# Fitting an antibody to a BIG2 domain

One valine, on a strand near the end of the target chain, lay where the antibody's heavy and light chains met, with aromatic rings and prolines gathered around it. It belonged to a BIG2 domain-containing protein, and the binder was an antibody Fv. None of these antibodies was ever made or assayed, so every structure and outcome here is a prediction.

The target: MKVGDVKPLTATVAPDDATDKTVTWSSSDEKIVTVDANGSTTAVAVGAATVTVKTKDGEFTADCVVMVTAKE

The starting Fv: VH: QVQLQESGPGLVKPSETLSVTCTVSGGSVSSDMTIWGWIRQPPGKGLEWIGSIDSDGDTYYNPSLKSRVTISVDTSKNQFSLKLSSVTAADTAVYYCARFEPKPKAVDRSKNVGPKFHWGQGTLVTVSS VL: DIQMTQSPSTLSASVGDSVTITCRASQSISNFLAWYQQKPGKAPKLLIYKASTLESGVPSRFSGSGSGTEFTLTISSLQPDDFATYYCQQYYEFPLTFGQGTKLEIK

The two are predicted to dock like this:
């Protein structure tokens, strides 16, 4: 992503038969990448950060690496 | 499962253009968030990143090679390619294609999941008169 | 640009030994560091990503640690299959860079 880009990240919960597909999102470094409650991800500064999604009731995660590059 | 296969010329003459193609199977070269890369290794030496292309079509090149490198995607053939112009003997190397998949398909309730890294088998390209 | 410096360049050890390979970054890369194993004539094989997370199928005798600028790969109880060349790689920013490699040789 380039600095200033906004990209939706989506999560699919497996197995697919659960009625509660609620997830939470977090960023390992909000100075590099931010994410809102809906998975809308904003590139803030050059570098890399991990965006993590977790099910509301689960103890397991999915990690996404976001690499941010200069706008030019 | 994604598989990568390099196809290259084997031998290229000095001053000509080196061209290597990576064929993707078990996945799409247009996969969202995916970064496709080229790495080379001269015989008996270390690994050197050449460049990458992301799913938005943006390219990133090693500054030492930037003026000679072009990376492109052919979605109709499910391939991505490297061209390196004006080659010399120093460009003799094994050329690897690679896929960095930074986003897993789904959150799995039974295990943590993370990014995936895939490499091709490599193809030797020799620059010789 | 971020330079990666590995030490040692060559390491001799016996089966059953424990060894440590160090990788230093010229600036902080957080934990965006991968370790690869490479045998002659083969593509590099990912061992560890995120500095300390083992790739699926990698034996637990491999471990990684560190963050920021200093990272280690430890191989406990060396097996004959572990004699190879090891590379670190940062994926914090472009250009992507590798360490120069550490050759692990049988004593």
């Amino acid at each position: 992503m380039k600095v200033g880009d906004v990209k939706p990240l989506t999560a699919t919960v497996a197995p697919d038969d659960a009625t509660d597909k609620t997830v939470t999102w977090s960023s390992s470094d909000e100075k590099i990448v931010t994410v809102d409650a809906n998975g809308s991800t904003t590139a803030v500064a050059v570098g890399a950060a991990t965006v993590t999604v977790k099910t509301k009731d689960g103890e397991f995660t999915a990690d996404c690496v976001v690499m941010v590059t200069a706008k030019e | 499962q994604v598989q990568l296969q390099e196809s290259g010329p084997g031998l290229v003459k000095p001053s000509e253009t080196l061209s290597v193609t990576c064929t993707v199977s078990g996945g799409s070269v247009s996969s969202d968030m995916t970064i496709w890369g080229w790495i080379r290794q001269p015989p008996g030496k270390g690994l050197e990143w050449i460049g990458s292309i992301d799913s938005d079509g943006d390219t990133y090149y090693n500054p030492s090679l930037k003026s000679r490198v072009t990376i492109s995607v052919d979605t109709s053939k499910n391939q991505f390619s490297l061209k390196l112009s004006s080659v010399t003997a120093a460009d003799t190397a094994v050329y690897y294609c690679a896929r960095f998949e930074p986003k897993p398909k789904a959150v799995d309730r039974s295990k943590n999941v993370g990014p995936k890294f895939h490499w091709g088998q490599g193809t030797l390209v020799t620059v010789s008169s | 640009d971020i330079q990666m410096t590995q030490s040692p360049s060559t390491l001799s050890a016996s089966v059953g030994d424990s060894v440590t390979i160090t990788c230093r970054a010229s600036q902080s890369i957080s934990n965006f560091l991968a370790w690869y194993q490479q045998k002659p004539g083969k593509a590099p094989k990912l061992l560890i990503y995120k500095a300390s997370t083992l790739e699926s199928g990698v034996p637990s005798r491999f471990s990684g640690s560190g963050s920021g600028t200093e990272f280690t790969l430890t191989i406990s109880s060396l097996q004959p299959d572990d004699f190879a060349t090891y590379y670190c790689q940062q994926y914090y920013e472009f250009p992507l860079t590798f360490g120069q490699g550490t050759k692990l040789e049988i004593k």

That valine was Val65. Target residues carry no prefix, while the binder's carry H: for the heavy chain or L: for the light, numbered sequentially along each chain rather than by an antibody scheme. The long CDR-H3 loop paired backbone to backbone with the target along Thr61 to Val65 and at Thr12 and Ala14. The light chain covered Gly47, Ala48 and Met67, and CDR-H2 reached Lys7. This design was our first running best.

## 1. H:A106T and L:F32V

We began with a swap in each chain. H:Ala106 in CDR-H3 rested on Thr12, and L:Phe32 in CDR-L1 lay across Ala48, Ala49 and Val65.

The variant ranked far lower than the start, and no reliable pose emerged. Valine may have been too short to cover that hydrophobic patch, or the branched threonine may have crowded the loop.

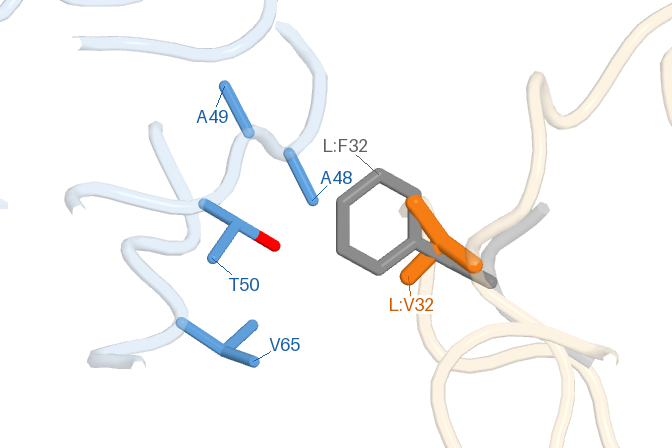
L:F32V near Ala48, Ala49 and Val65, with the old side chain gray, the new one orange and the target's residues blue. Dashes in these pictures mark polar contacts in a single prediction; only those that persist from model to model count as bonds in the text.

## 2. H:A106P and H:S110A

Here H:Ala106, the partner of Thr12, became proline, while H:Ser110, which only grazed Phe60, became alanine.

This pair ranked lower, and its placement was too uncertain to read contacts from. Proline restricts the backbone and removes an amide hydrogen, which could have disturbed a loop that relied on backbone pairing, though the serine swap may also have mattered.

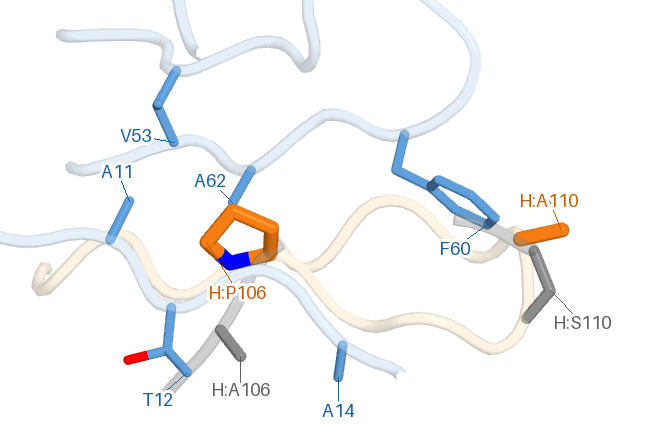
H:A106P and H:S110A, with target Thr12, Ala14 and Phe60.

## 3. H:F100W and H:R109K

Both swaps stayed within a chemical family. H:Phe100 touched Val65, and H:Arg109 lay along Val13, Ala14, Pro15 and Ala18, with a backbone hydrogen bond to Ala14.

The variant was predicted to bind more weakly. Without a trustworthy pose, we could only suspect that tryptophan was too bulky beside Val65, or that lysine lacked the broad, flat end of arginine.

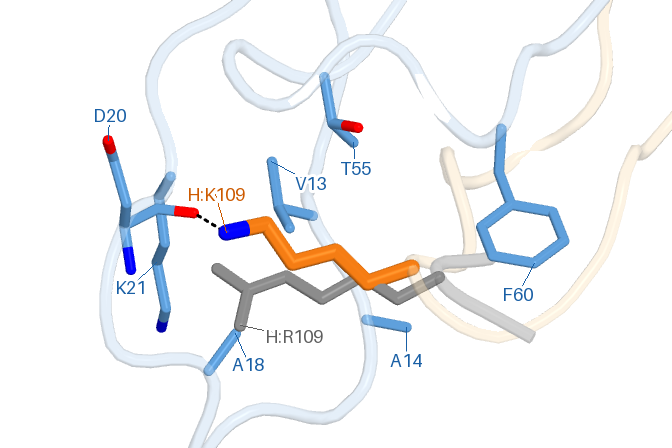
H:R109K beside target Val13, Ala14, Ala18 and Asp20.

## 4. H:P102L and H:P115I

H:Pro102 and H:Pro115 both pressed against Val65, and the former also shared a backbone hydrogen bond with it. Each became a larger aliphatic residue.

The result ranked far lower, with no dependable model of the complex. Losing both rings may have loosened CDR-H3, or the added bulk may not have fitted around the valine.

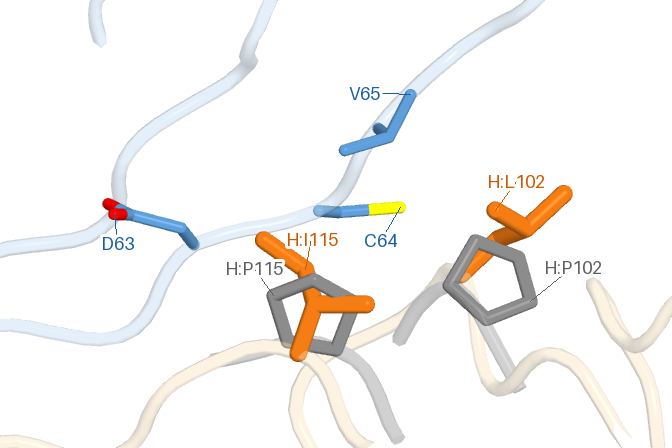
H:P102L and H:P115I along target Asp63, Cys64 and Val65.

## 5. H:P102A and L:E93M

Now H:Pro102, against Val65, became alanine. In CDR-L3, L:Glu93, which brushed Val46 and Met67, became methionine.

This variant ranked higher and became the running best, carrying both swaps forward. H:Ala102 kept the backbone bond and the packing on Val65, so proline was not required for either. L:Met93 made only light contact with Val46, Gly47 and Met67. Removing a charge beside nonpolar residues might have helped, but the contacts changed too little to explain the gain or assign it to either swap.

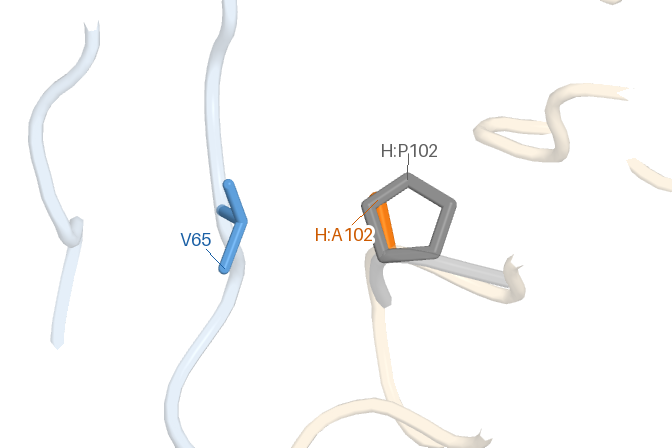
H:P102A next to target Val65.

## 6. H:A106I

A single swap put isoleucine in place of H:Ala106, whose methyl group sat on Thr12.

It ranked lower than the running best. Although larger, isoleucine only skimmed Thr12, Ala14 and Ala62, and neighbouring H:Val107 left Thr55. H:Lys105 gained a backbone bond to Thr12, while Lys7 traded H:Asp32 and H:Met33 for H:Asp56. The branched side chain probably shifted the loop out of its close fit.

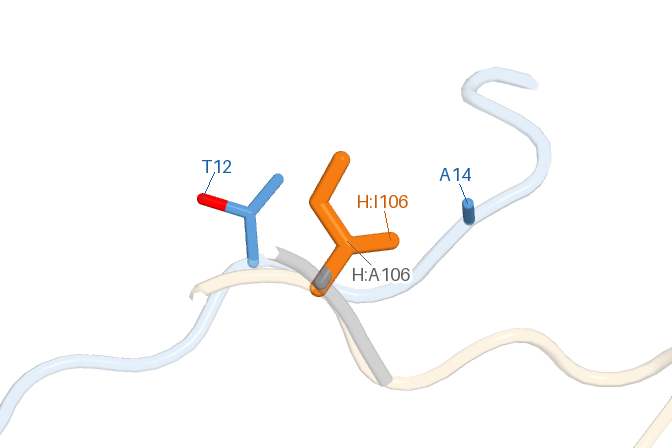
H:A106I beside target Thr12 and Ala14.

## 7. H:A106I and H:R109Y

The same swap by Thr12 was joined by tyrosine at H:Arg109. In the running best, that arginine lay along the Val13 to Ala18 loop and formed a salt bridge with Asp57.

Predicted binding was far weaker. H:Ile106 now made backbone bonds to Thr12 and Ala14, the usual partners of H:Val107, and H:Tyr109 sat over on Phe60. H:Ala102 lost its bond to Val65, and H:Lys103 let go of Thr10 and Cys64. The loop appeared to have slipped out of register with this combination.

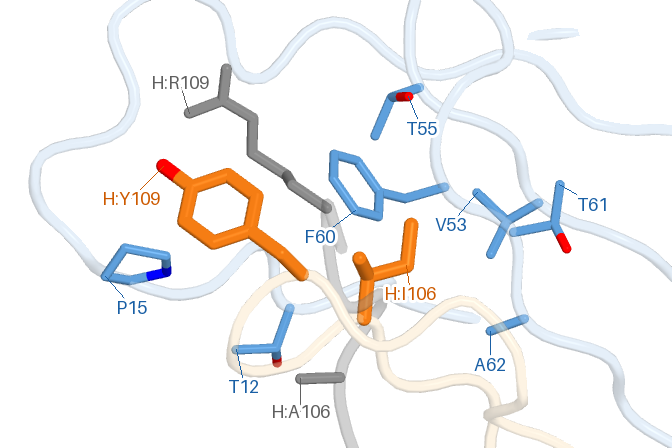
H:R109Y and H:A106I among target Thr12, Pro15, Phe60 and Ala62.

## 8. H:P104K and H:V107D

These swaps brought charges into CDR-H3. H:Pro104 had leaned on Asp63, while H:Val107 had bonded through its backbone to Thr12 and Ala14 and tucked its side chain against Val53, Thr55 and Ala62.

The variant ranked lower. H:Lys104 hardly reached Ala62 and Asp63, and H:Asp107 lost the valine's bonds and packing, merely grazing Ala14 and Phe60. Burying a carboxylate in a largely nonpolar hollow is costly and was a likely cause, although the lysine's share was unknown.

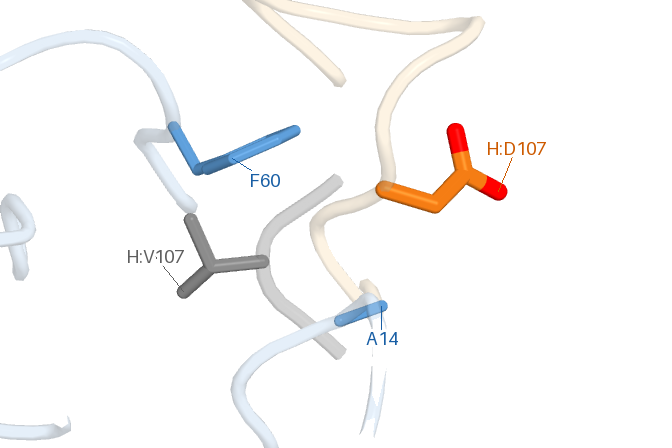
H:V107D near target Ala14 and Phe60, with the old binder laid onto the new pose.

## 9. H:M33L

Over in CDR-H1, H:Met33 lay against Lys7 and Leu9, and leucine took its place.

The leucine variant was predicted to bind more weakly. It touched the same residues, and changes elsewhere were mixed: H:Val107 lost Ala62, for example, while H:Pro104 gained it. The contacts did not explain this result.

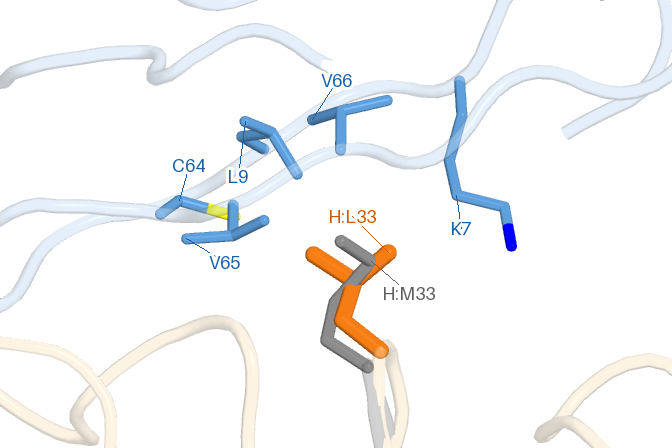
H:M33L beside target Lys7, Leu9 and Cys64.

## 10. H:D56Y and L:K50M

Each chain gave up a charge. H:Asp56 was only just in touch with Lys7 in the running best, whereas L:Lys50 in CDR-L2 formed a salt bridge with Asp63.

Together the swaps ranked lower. H:Tyr56 settled against Lys7, but that lysine lost its salt bridge with H:Asp32 and its contact with H:Met33. L:Met50 only brushed Thr50 and Val65. The new packing apparently could not repay the lost charge pairs.

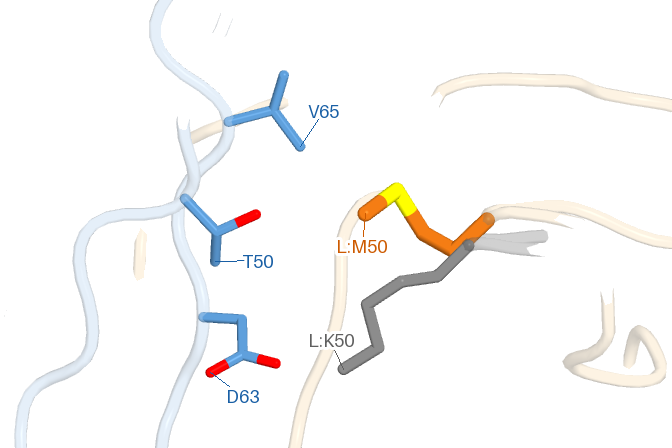
L:K50M near target Thr50, Asp63 and Val65.

## 11. L:Y91F and L:M93R

In CDR-L3, L:Tyr91, which rested on Val65, lost its hydroxyl. L:Met93, at the fringe of Val46, Gly47 and Met67, became arginine.

This one ranked far lower. Yet L:Phe91 still met Val65, and L:Arg93 stayed at the fringe. In the heavy chain, H:Ala102 lost its packing on Val65 and H:Lys103 its bond to the Thr10 backbone. A charge may have suited the nonpolar edge poorly, or the hydroxyl may have supported CDR-H3, but the contacts hardly accounted for so large a drop.

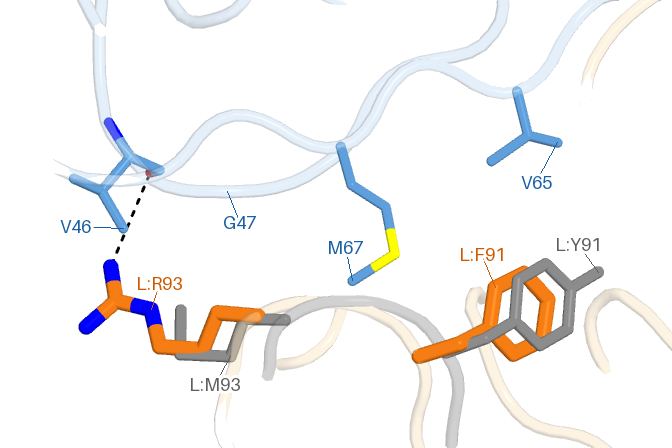
L:Y91F and L:M93R, with target Val46, Gly47, Val65 and Met67.

## 12. H:W36N and H:R109Y

H:Trp36, which had no lasting contact with the target, became asparagine. Tyrosine again replaced H:Arg109, the partner of Asp57 and the Val13 to Ala18 loop.

The pair was predicted to bind more tightly, and both swaps entered the running best. H:Tyr109 kept the backbone bond to Ala14, lay against Val13, Ala18, Asp20 and Thr55, and hydrogen-bonded to the Asp20 backbone. A ring with a polar tip plausibly suited this mixed surface. Its different position in variant 7 suggested that it depended on its surroundings, here including H:Ala106 and H:Asn36. Neither swap was tried alone, so neither could claim the gain.

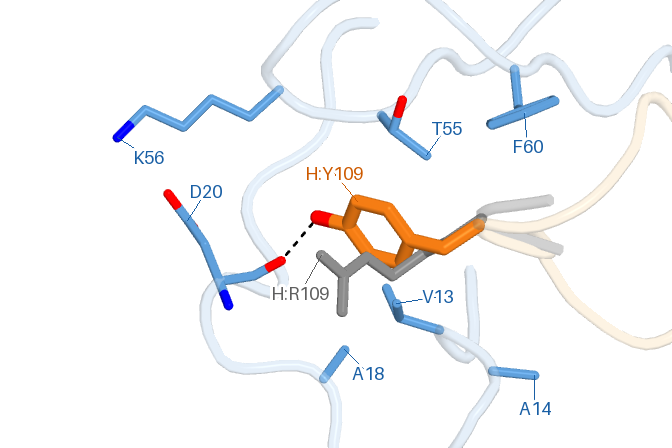
H:R109Y among target Val13, Ala18, Asp20 and Thr55.

## 13. L:Y92S

L:Tyr92 covered Gly47 and Ala48 and made a backbone hydrogen bond with Ala48. This swap trimmed it to serine.

The variant ranked lower. Serine barely reached Gly47, Ala48 and Met67, and the backbone bond was gone. Glycine and alanine leave a flat surface for a ring, and that packing had probably held the backbones together.

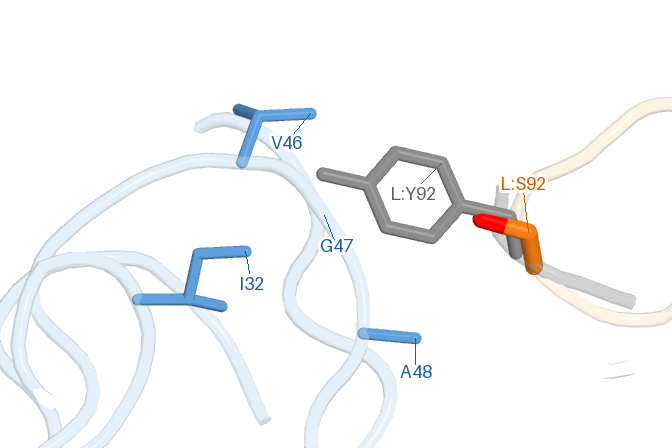
L:Y92S over target Val46, Gly47 and Ala48.

## 14. H:Y109M and H:P115K

Methionine replaced H:Tyr109, which touched Val13, Ala18, Asp20 and Thr55, and lysine replaced H:Pro115 on Val65.

The model ranked this variant far lower. H:Met109 kept the Ala14 bond and met Pro15, Ala18 and Phe60, but made no bond to Asp20. H:Lys115 found no stable partner, and H:Asn112 lost its bond to the Thr61 backbone. As in variant 4, a large drop accompanied the removal of H:Pro115, suggesting that it braced the loop, though both cases involved a second swap.

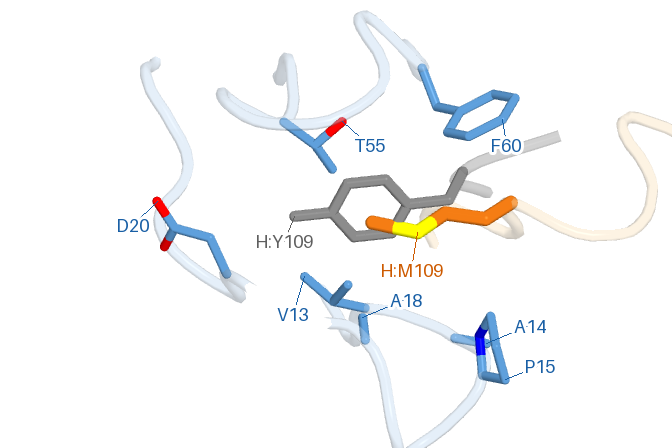
H:Y109M among target Ala14, Pro15, Ala18, Asp20 and Phe60.

## 15. H:M33R

We returned to H:Met33, which lay against Lys7, and this time it became arginine.

The swap ranked higher and joined the running best. H:Arg33 stretched along Lys7 and Leu9 and hydrogen-bonded to Thr41 and to the backbones of Lys7 and Pro8. It brought a positive charge close to Lys7, but that lysine also gained a salt bridge with H:Asp56. The likely reading was that arginine preserved the packing and added bonds that methionine and leucine could not offer, while nearby aspartates eased the repulsion.

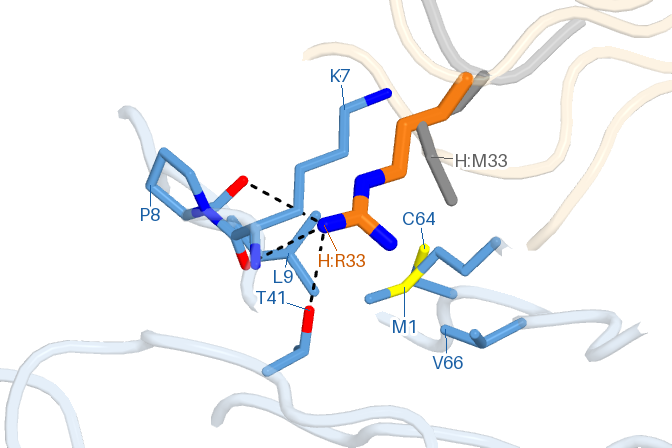
H:M33R beside target Lys7, Pro8, Leu9 and Thr41.

## 16. H:S55L and H:A102L

Leucine replaced both H:Ser55, which grazed Lys7, and H:Ala102, which touched Val65 and bonded to its backbone.

Binding was predicted to be weaker. H:Leu102 kept its hold on Val65, but H:Leu55 had no persistent contact, and Lys7 lost the salt bridge from H:Asp32 and the bond from H:Arg33 to its backbone. Those losses pointed to a disturbance around Lys7, although a cost from the bulkier H:Leu102 could not be excluded.

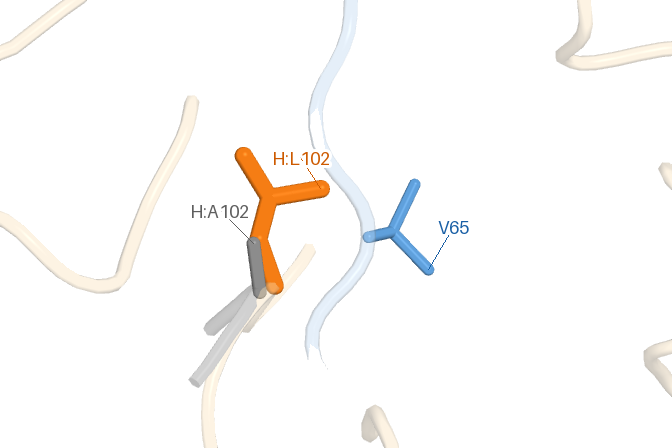
H:A102L next to target Val65.

## The design that emerged

Variant 15 was the overall best. It carried H:M33R, H:W36N, H:P102A, H:R109Y and L:E93M and ranked far higher than the start, with an interface predicted at moderate confidence.

Its sequence: VH: QVQLQESGPGLVKPSETLSVTCTVSGGSVSSDRTINGWIRQPPGKGLEWIGSIDSDGDTYYNPSLKSRVTISVDTSKNQFSLKLSSVTAADTAVYYCARFEAKPKAVDYSKNVGPKFHWGQGTLVTVSS VL: DIQMTQSPSTLSASVGDSVTITCRASQSISNFLAWYQQKPGKAPKLLIYKASTLESGVPSRFSGSGSGTEFTLTISSLQPDDFATYYCQQYYMFPLTFGQGTKLEIK

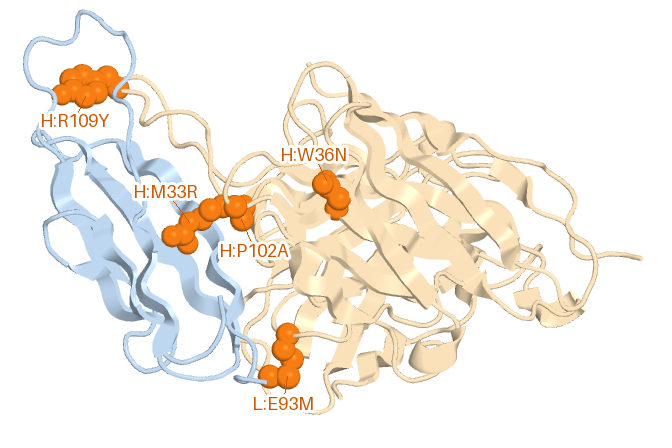
The whole final complex, with the target pale blue, the binder pale orange and the side chains that differ from the start as orange spheres.

## What this target wanted

The predictions favored a CDR-H3 that stayed paired with the target's backbone at Thr12, Ala14, Thr61, Asp63 and Val65. That went with small side chains at H:Ala102 and H:Ala106, a nonpolar H:Val107 against Val53, Thr55 and Ala62, and H:Val113 along the strand. H:Tyr109 fitted the loop around Ala18 in the company of H:Asn36, though its bond to Asp20 was absent from the final model.

Around Val65, they favored hydrophobic cover from H:Phe100, H:Pro115 and L:Phe32, with the ring of L:Tyr92 over Gly47 and Ala48 and an uncharged L:Met93 beside it. Charged residues fitted where they had partners: L:Lys50 at Asp63, H:Asp32 and H:Asp56 at Lys7, and H:Arg33 donating hydrogen bonds nearby.

The clearest things to avoid, each seen in a single swap, were branched bulk at H:Ala106, loss of the ring at L:Tyr92 and leucine at H:33. On the less certain evidence of paired swaps, the predictions also disfavored putting a charge at H:107 or L:93, replacing H:Pro115 and breaking the salt bridges to Lys7 and Asp63.